Editing an antibody against a bacterial ArsR-type protein

A glutamine at the end of a helix is the most distinctive residue of this binding site. Its side chain and backbone can both form hydrogen bonds, and both chains of the starting antibody reach it. It belongs to our target, a bacterial HTH arsR-type domain-containing protein, and the binder is an antibody Fv.

Target sequence: MPEEIMLPKTPESYQERAKVMKAMAHPSRLMIVDALEQGEHCVCELTELVGYDISTVSKHLSVLRAAGIVEDQRRGKLVYYRLKVPCVLNFFHCVESVLRARG

Starting design: VH: EVQLVESGGGLVQPGRSLRLSCTASGFTSSFIRLSWVRQAPGKGLEWVAEILSFKDITHTEYAESVKGRFTISRDDSKSIVYLQMNSLRTEDTALYYCTREPPPDRYSGEGINRYIDVWGKGTTVTVSS VL: DIQMTQSPSSVSASVGDRVTITCRASQSISNSLNWYQQKPGKAPKLLIYAASNLESGVPSRFSGSGSGTDFTLTISSLQPEDFASYFCQQSFRATLTFGGGTKVEME

Structure prediction before any mutation:
Amino acid sequence: MPEEIMLPKTPESYQERAKVMKAMAHPSRLMIVDALEQGEHCVCELTELVGYDISTVSKHLSVLRAAGIVEDQRRGKLVYYRLKVPCVLNFFHCVESVLRARG
Amino acid sequence: EVQLVESGGGLVQPGRSLRLSCTASGFTSSFIRLSWVRQAPGKGLEWVAEILSFKDITHTEYAESVKGRFTISRDDSKSIVYLQMNSLRTEDTALYYCTREPPPDRYSGEGINRYIDVWGKGTTVTVSS
Amino acid sequence: DIQMTQSPSSVSASVGDRVTITCRASQSISNSLNWYQQKPGKAPKLLIYAASNLESGVPSRFSGSGSGTDFTLTISSLQPEDFASYFCQQSFRATLTFGGGTKVEME
């Protein structure tokens, strides 16, 4: 059945899931993902938001892109980013609930 | 306080060219995003072009309706942004506003938002025979 | 490009009336929707950004709501200075687009 490819609970499957989670496990990358829920943004906007230099922010974006969380579109010298998987809001909502429950 | 003053509007024949200027002052950030927004008589608003300056990066974007005919540029020796309008058509007749979007603010608590918070008074372009 | 459909195109109202203006996006834009007021002969002025946040100095009788595709600007009790045109504008994509506008006029 085609569904078995996406259902297995194997060590390899959990390695792939962990890669996605690790890609978001950084304050700057969380800020970037959250910002992209509000629309597509250029690397310059994301740099201004995060507060590091553009090369550091570009590395964070590369990590997110490699994990399949964001996608990019080059427009001349500038690159715009979007969320590739919009359901990330549900994940952030759950994280916030955990934070509230810790108190 | 950011201030924007447009100039260079006038009456021109179709097919001719015109250059608009926007003198901009009062910026406190190296992130500067300026745009031209036009309004045809009795009509709504249309975003035309933007120029984004960030450190050594300059980026421009254009509405499809003006792509290839209009060029937005900036004079770094003065706080002046230009809109070079070539191959003008009667449908380009409008009041042209210079506009500014503020830089992102990581401490706003509102996330990242784009909006226009400063508008010039506009300069009128009339394209007719 | 994201099309913004604004309704009604005009409304006749009296001072004290509740006025509601709607804006619909051709695709989801999250909360990336702004509202502008334009009085005759004047440049537009920002009222509301990010769907529901009032710009500094805007009276509390103005409110915005919505997310996704459907957005509403409400004036809870119309004042004489509120007779103007109102425009929505999406900022979800880099290419900004405006709604067609709503003229609020004294009946």

Every structure and every change in binding described here is predicted, not measured. Binder residues are marked HC for the heavy chain or LC for the light chain, and unmarked residues belong to the target. Numbering runs sequentially along each chain. Each design is made from the best one so far, called the template, and compared with it.

At the start, that glutamine, Gln38, forms hydrogen bonds with HC Asn113, LC Ser32 and the backbones of HC Glu110 and HC Ile112. HC Phe31 and HC Phe54 cover the helical stretch from Cys44 to Glu48, while the backbone of CDR-L3 bonds to Glu40. Salt bridges join HC Arg33 to Glu45 and HC Glu61 to Arg75.

Design 1. When HC R106Y is introduced into the template, predicted binding declines. HC Arg106, in CDR-H3, rests against Leu49 and forms a hydrogen bond to its backbone. The tyrosine version cannot be placed reliably on the target, so there are no new contacts to explain the drop. The starting design remains the template.

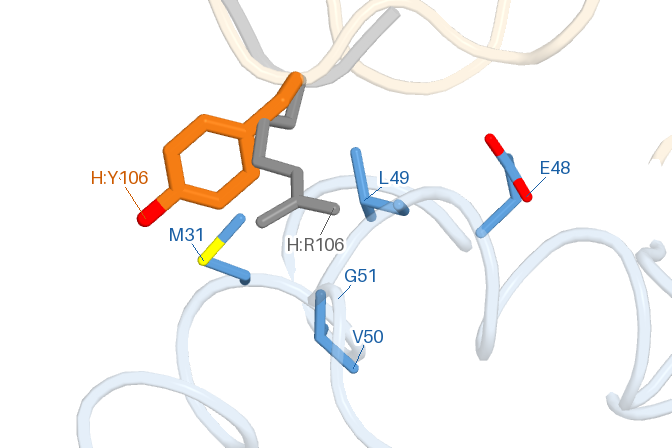
HC R106Y near Met31, Glu48, Leu49, Val50 and Gly51, with the old side chain in gray, the new one in orange and target residues in blue. Here and below, any dashes link polar atoms that lie close in one sampled model; only those that persist from model to model count as bonds in the text.

Design 2. The binding outlook for HC G109P is likely positive. Neither residue holds a steady target contact at this CDR-H3 position. Elsewhere, HC His59 leaves Tyr80, and the hydrogen bonds from HC Arg106 to Leu49 and HC Glu110 to Gln38 disappear, so the contacts do not explain the gain. Proline restricts the backbone far more than glycine and may favor a useful loop shape. This design becomes the template.

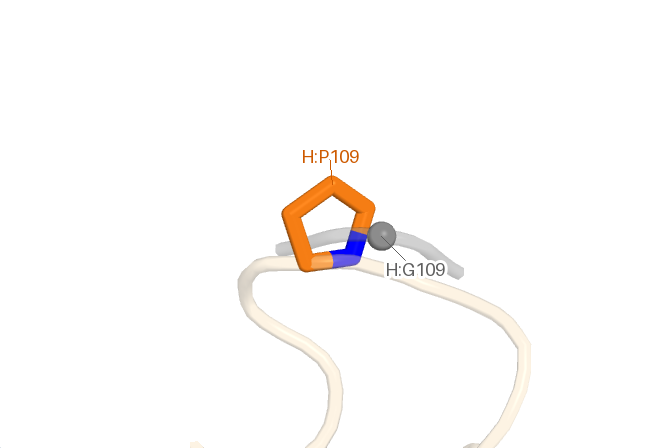
HC G109P, with no target residue close enough to be drawn.

Design 3. I'd call LC A94K a heavy loser for predicted binding. In CDR-L3, LC Ala94 bonds to Glu40 through its backbone and nestles against Glu40 and Tyr80. The lysine design yields no dependable bound structure. A long, charged side chain may fit poorly where a methyl group sits, even with a glutamate nearby. Alanine stays.

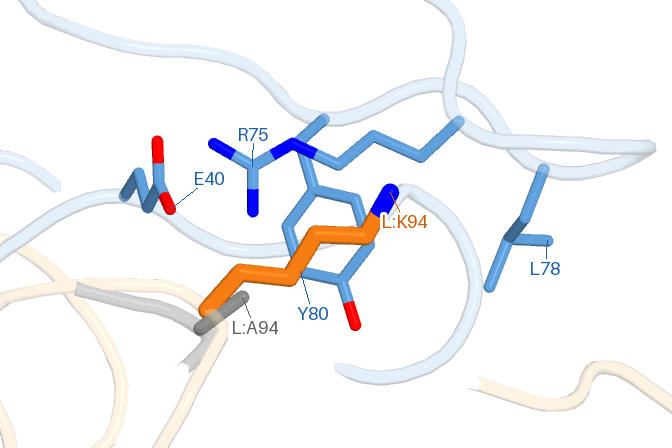
LC A94K laid onto the earlier design's pose, beside Glu40, Arg75, Leu78 and Tyr80.

Design 4. When HC F31R, HC I112H, LC S30Y and LC S32E enter the template together, predicted binding falls sharply. HC Phe31, in CDR-H1, covers Cys44, Glu45 and Glu48, while HC Ile112, in CDR-H3, sits among Ala35, Gln38, His41, Glu45 and Leu49. In CDR-L1, LC Ser30 and LC Ser32 bond to the backbones of Glu37 and Gln38, respectively. The edits could disturb both nonpolar packing and hydrogen bonding, but the new arrangement is uncertain and no single edit can be blamed. None is kept.

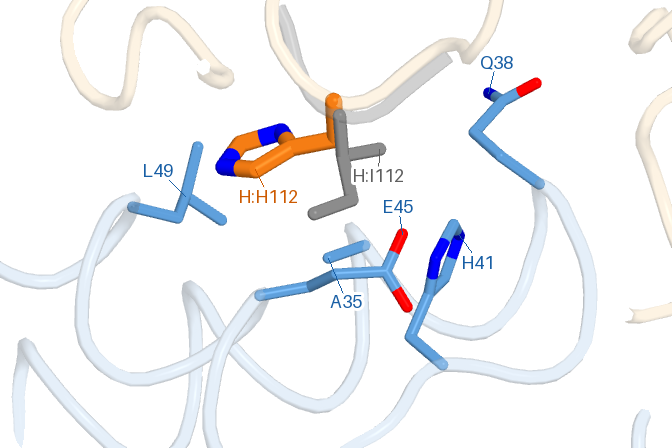
HC I112H laid onto the earlier design's pose, among Ala35, Gln38, His41, Glu45 and Leu49.

Design 5. For HC F54R, the predicted binding outlook is strongly negative. The ring of HC Phe54, in CDR-H2, lies across Cys44, Thr47 and Glu48, and with arginine there is no trustworthy model of the complex. A positive charge looks like a match for this acidic helix, but the result suggests that a flat aromatic surface suits it better. The template is unchanged.

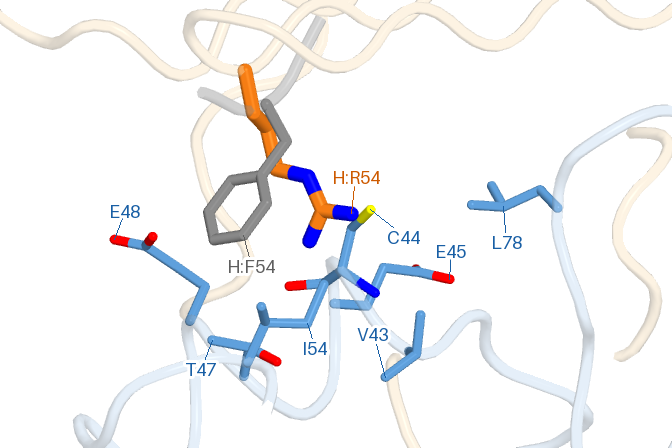
HC F54R laid onto the earlier design's pose, near target residues including Cys44, Glu45, Thr47 and Glu48.

Design 6. I'd call HC Y107G a predicted winner for binding the target. HC Tyr107 has no lasting target contact, and glycine only grazes Met31 and Leu49. The larger change is nearby in CDR-H3, where HC Pro109 now settles onto Met31, Asp34 and Ala35 as HC Arg106 leaves Leu49. Removing the ring, or freeing the backbone, plausibly lets the proline reach this partly nonpolar patch. The edit joins HC G109P in the template.

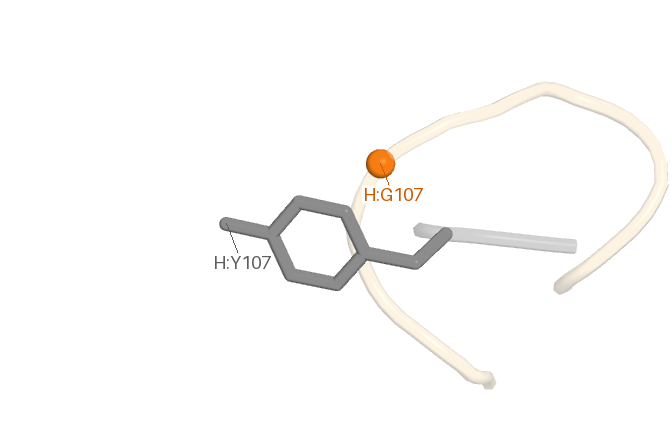
HC Y107G, with no target residue near enough to appear.

Design 7. With HC F31L, HC I57R, HC P109T and LC A94K in the template, modelled binding drops steeply. The edits replace the ring over Cys44, Glu45 and Glu48, the CDR-H2 isoleucine against Cys44 and Leu78, the newly seated proline and the alanine beside Tyr80. No reliable placement emerges. LC A94K is damaging alone in design 3 and might be enough here, so we learn little about the other edits. All are discarded.

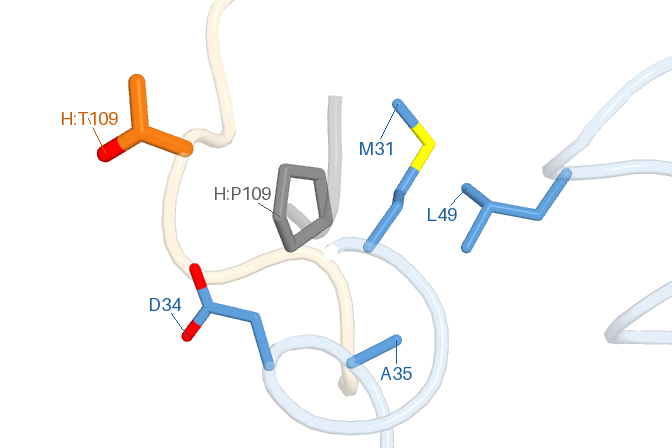
HC P109T laid onto the earlier design's pose, with Met31, Asp34, Ala35 and Leu49.

Design 8. The binding outlook for LC A94S is likely negative. Serine keeps alanine's backbone bond to Glu40 and its contact with Tyr80, and adds hydrogen bonds to Glu40 and Arg75. Elsewhere, HC Asn113 gains packing against Gln38 and HC Pro104 loses Leu49. One reading is that the new bonds do not repay the cost of stripping water from the polar groups involved. The template keeps its alanine.

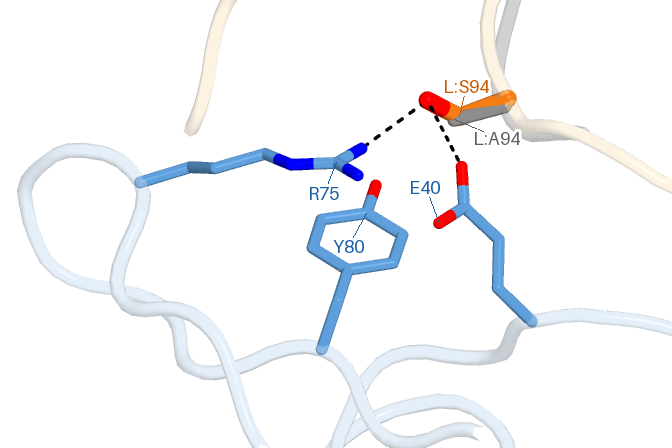
LC A94S beside Glu40, Arg75 and Tyr80.

Design 9. I'd call the combination of HC P104Y, HC P109M, HC I112H and LC F92Y a big loser for predicted binding. In the template, HC Pro104 meets Glu45, Glu48 and Leu49, HC Pro109 covers the Met31 patch, and HC Ile112 fits between the helices carrying Ala35 and Leu46. LC Phe92 lies over Gln38 and Gly39 and pairs its backbone with that of Glu40. The edited complex is too uncertain to read. Larger side chains may crowd CDR-H3, though the effects cannot be separated. The template stands.

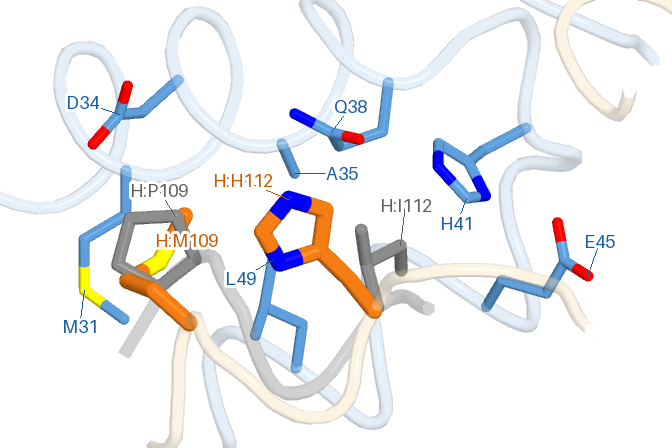
HC I112H and HC P109M with Met31, Asp34, Ala35, Gln38, His41, Glu45 and Leu49.

Design 10. When HC F54Y, HC D105S, HC R106P and HC N113H are introduced together, predicted binding improves. HC Tyr54 preserves the ring's contacts with Cys44, Thr47 and Glu48 and adds a hydrogen bond to Glu48. HC His113 presses against Gln38 and bonds to it, where the asparagine only brushes it. HC Ser105, like the aspartate, just skims Leu49. HC Pro106 trades arginine's contact with Gly51 for a light touch on Glu48 and Leu49, and HC Pro104 loses Leu49. The new hydrogen bonds are a plausible source of the gain, but no edit is tested alone. All four are carried forward.

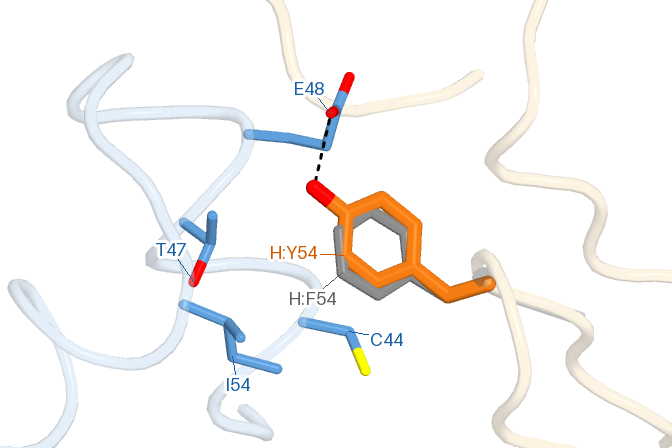
HC F54Y with Cys44, Thr47, Glu48 and Ile54.

Design 11. For HC Y54R, the computed binding outlook is strongly negative. Arginine still touches Cys44 and Thr47, and replaces tyrosine's packing and hydrogen bond at Glu48 with a salt bridge. HC Arg33, HC Glu50 and HC Leu52 gain contacts with Glu45, Tyr80 and Cys44, respectively, while HC Ile57 leaves Leu78 and HC His113 loses its bond to Gln38. Together with design 5, this suggests that charge pairing cannot substitute for the ring. Tyrosine stays.

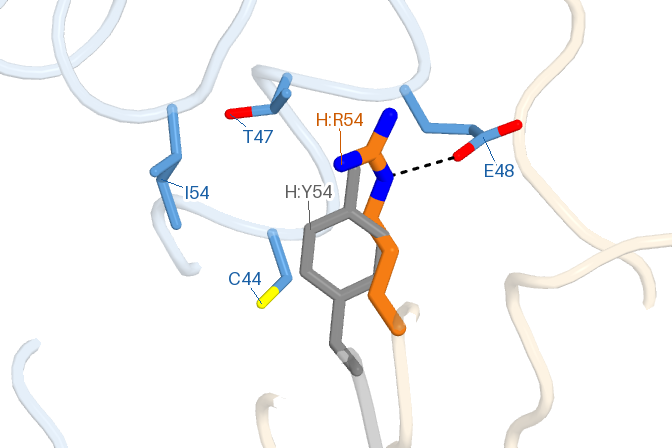
HC Y54R with Cys44, Thr47, Glu48 and Ile54.

Design 12. I'd call LC S91M roughly neutral for predicted binding. Serine and methionine both make only glancing contact with Gln38 from CDR-L3, and elsewhere HC His59 slips off Tyr80. The longer side chain apparently finds no extra target surface to use. The edit is not adopted.

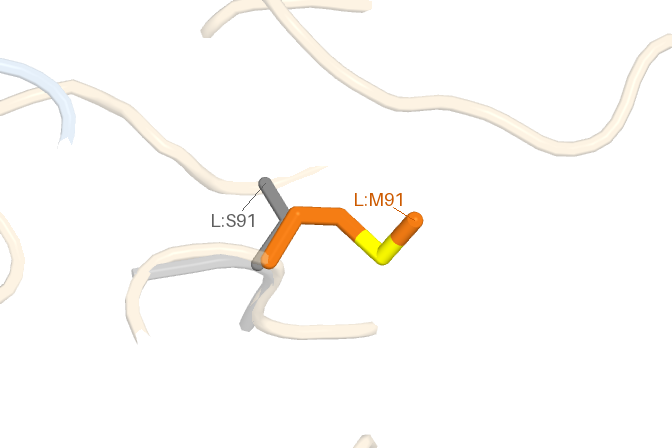
LC S91M, with no target residue within drawing range.

Design 13. When LC A94K is introduced into the current template, predicted binding declines. This time the complex can be read: the backbone bond to Glu40 survives, but alanine's packing against Glu40 and Tyr80 is gone. Lysine lies against Arg75 instead, bringing positive charges together. Lost packing and repulsion probably both contribute, and may also explain the larger drop in design 3. Alanine is retained.

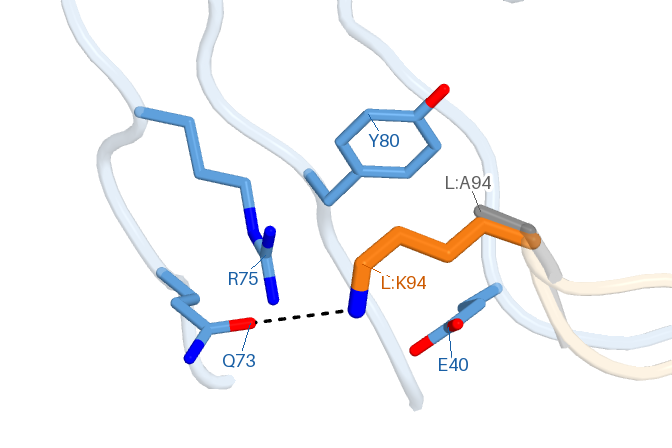
LC A94K with Glu40, Gln73, Arg75 and Tyr80.

Design 14. The modelled binding outlook for HC P109H is sharply negative. In the template, proline covers Met31, Asp34 and Ala35, and its backbone bonds to Gln38. Histidine only just reaches Asp34. The losses spread, as HC Ile112 stops packing against Gln38, HC His59 leaves Tyr80 and the salt bridge from HC Glu61 to Arg75 breaks. Proline seems to supply both a compact contact surface and a loop shape that helps seat the antibody. It stays.

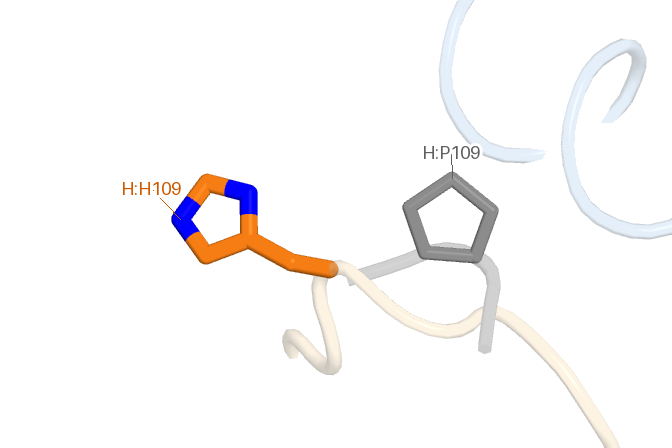
HC P109H, with the old binder laid onto the new pose and no target residue close enough to be drawn.

Design 15. I'd expect LC S30N to be about neutral for binding the target. Serine rests against Glu37, and asparagine keeps that contact while adding a hydrogen bond to the Glu37 backbone. The new bond may be worth little more than the bonds to water it replaces. The template keeps serine.

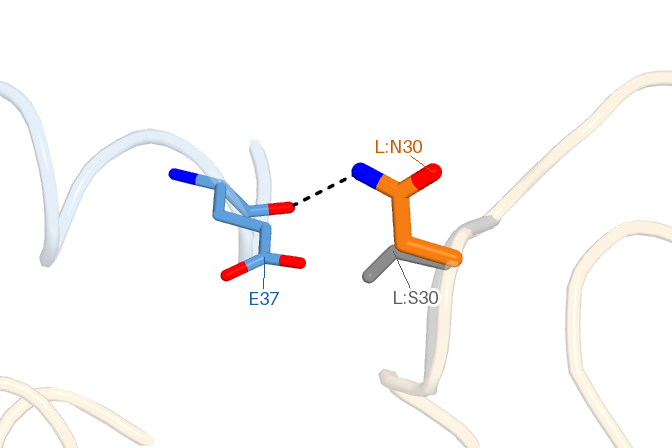
LC S30N beside Glu37.

Design 16. When HC F31H, HC L52M, HC P109Y and HC I112N go into the template, predicted binding falls a long way. HC Leu52, in CDR-H2, has only faint contact with Cys42 and Leu78, but HC Phe31, HC Pro109 and HC Ile112 all lie closely against the target's helices. Making those side chains more polar or bulkier probably spoils the fit, although no convincing complex emerges and the blame cannot be divided. The edits are dropped.

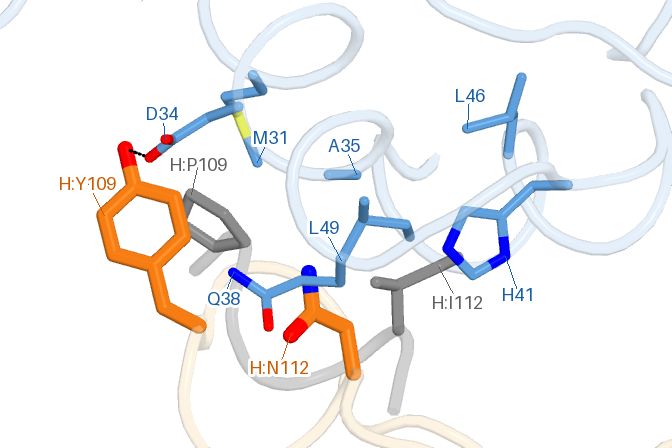
HC I112N and HC P109Y with Met31, Asp34, Ala35, Gln38, His41, Leu46 and Leu49.

The best design overall is design 10, which carries HC F54Y, D105S, R106P, Y107G, G109P and N113H with an unchanged light chain. It is predicted to bind far better than the start, and its interface is modelled with confidence.

Final design: VH: EVQLVESGGGLVQPGRSLRLSCTASGFTSSFIRLSWVRQAPGKGLEWVAEILSYKDITHTEYAESVKGRFTISRDDSKSIVYLQMNSLRTEDTALYYCTREPPPSPGSPEGIHRYIDVWGKGTTVTVSS VL: DIQMTQSPSSVSASVGDRVTITCRASQSISNSLNWYQQKPGKAPKLLIYAASNLESGVPSRFSGSGSGTDFTLTISSLQPEDFASYFCQQSFRATLTFGGGTKVEME

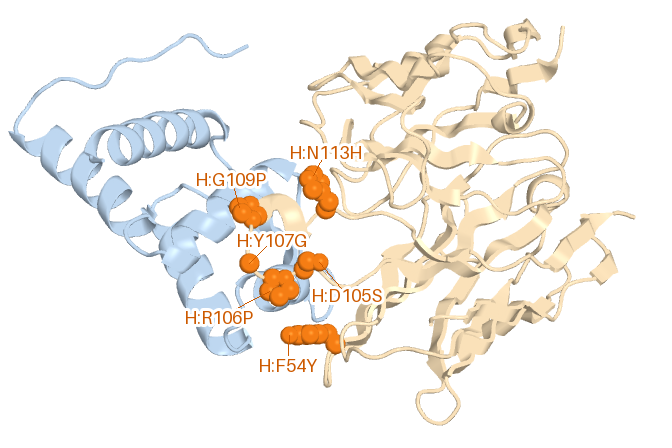
The whole final complex, with the target in pale blue, the binder in pale orange and side chains that differ from the start as orange spheres.

So what does this target want? Although the site is rich in acidic residues, the predictions favor close packing over added positive charge at the positions tried. On the Cys44 to Glu48 helix, they favor an aromatic ring at HC position 54, where tyrosine can also bond to Glu48. In CDR-H3, they favor HC Pro109 against Met31, Asp34 and Ala35, helped by glycine at HC position 107. Beside Glu40 and Tyr80, they favor a small nonpolar side chain, LC Ala94.

HC Phe31, HC Pro104, HC Ile112 and LC Phe92 supply much of the remaining packing and look worth keeping nonpolar, though they are only ever edited in groups. The polar anchors of the final model include HC His113 and LC Ser32 at Gln38, the CDR-L3 backbone at Glu40, HC Arg33 at Glu45, and HC His59 and HC Glu61 at Arg75.

The predictions argue against arginine at HC position 54, tyrosine at HC position 106, histidine at HC position 109, and lysine or serine at LC position 94. They also discourage replacing several packing residues at once. An extra hydrogen bond or salt bridge does not by itself improve predicted binding here, so weigh it against the fit it might disturb.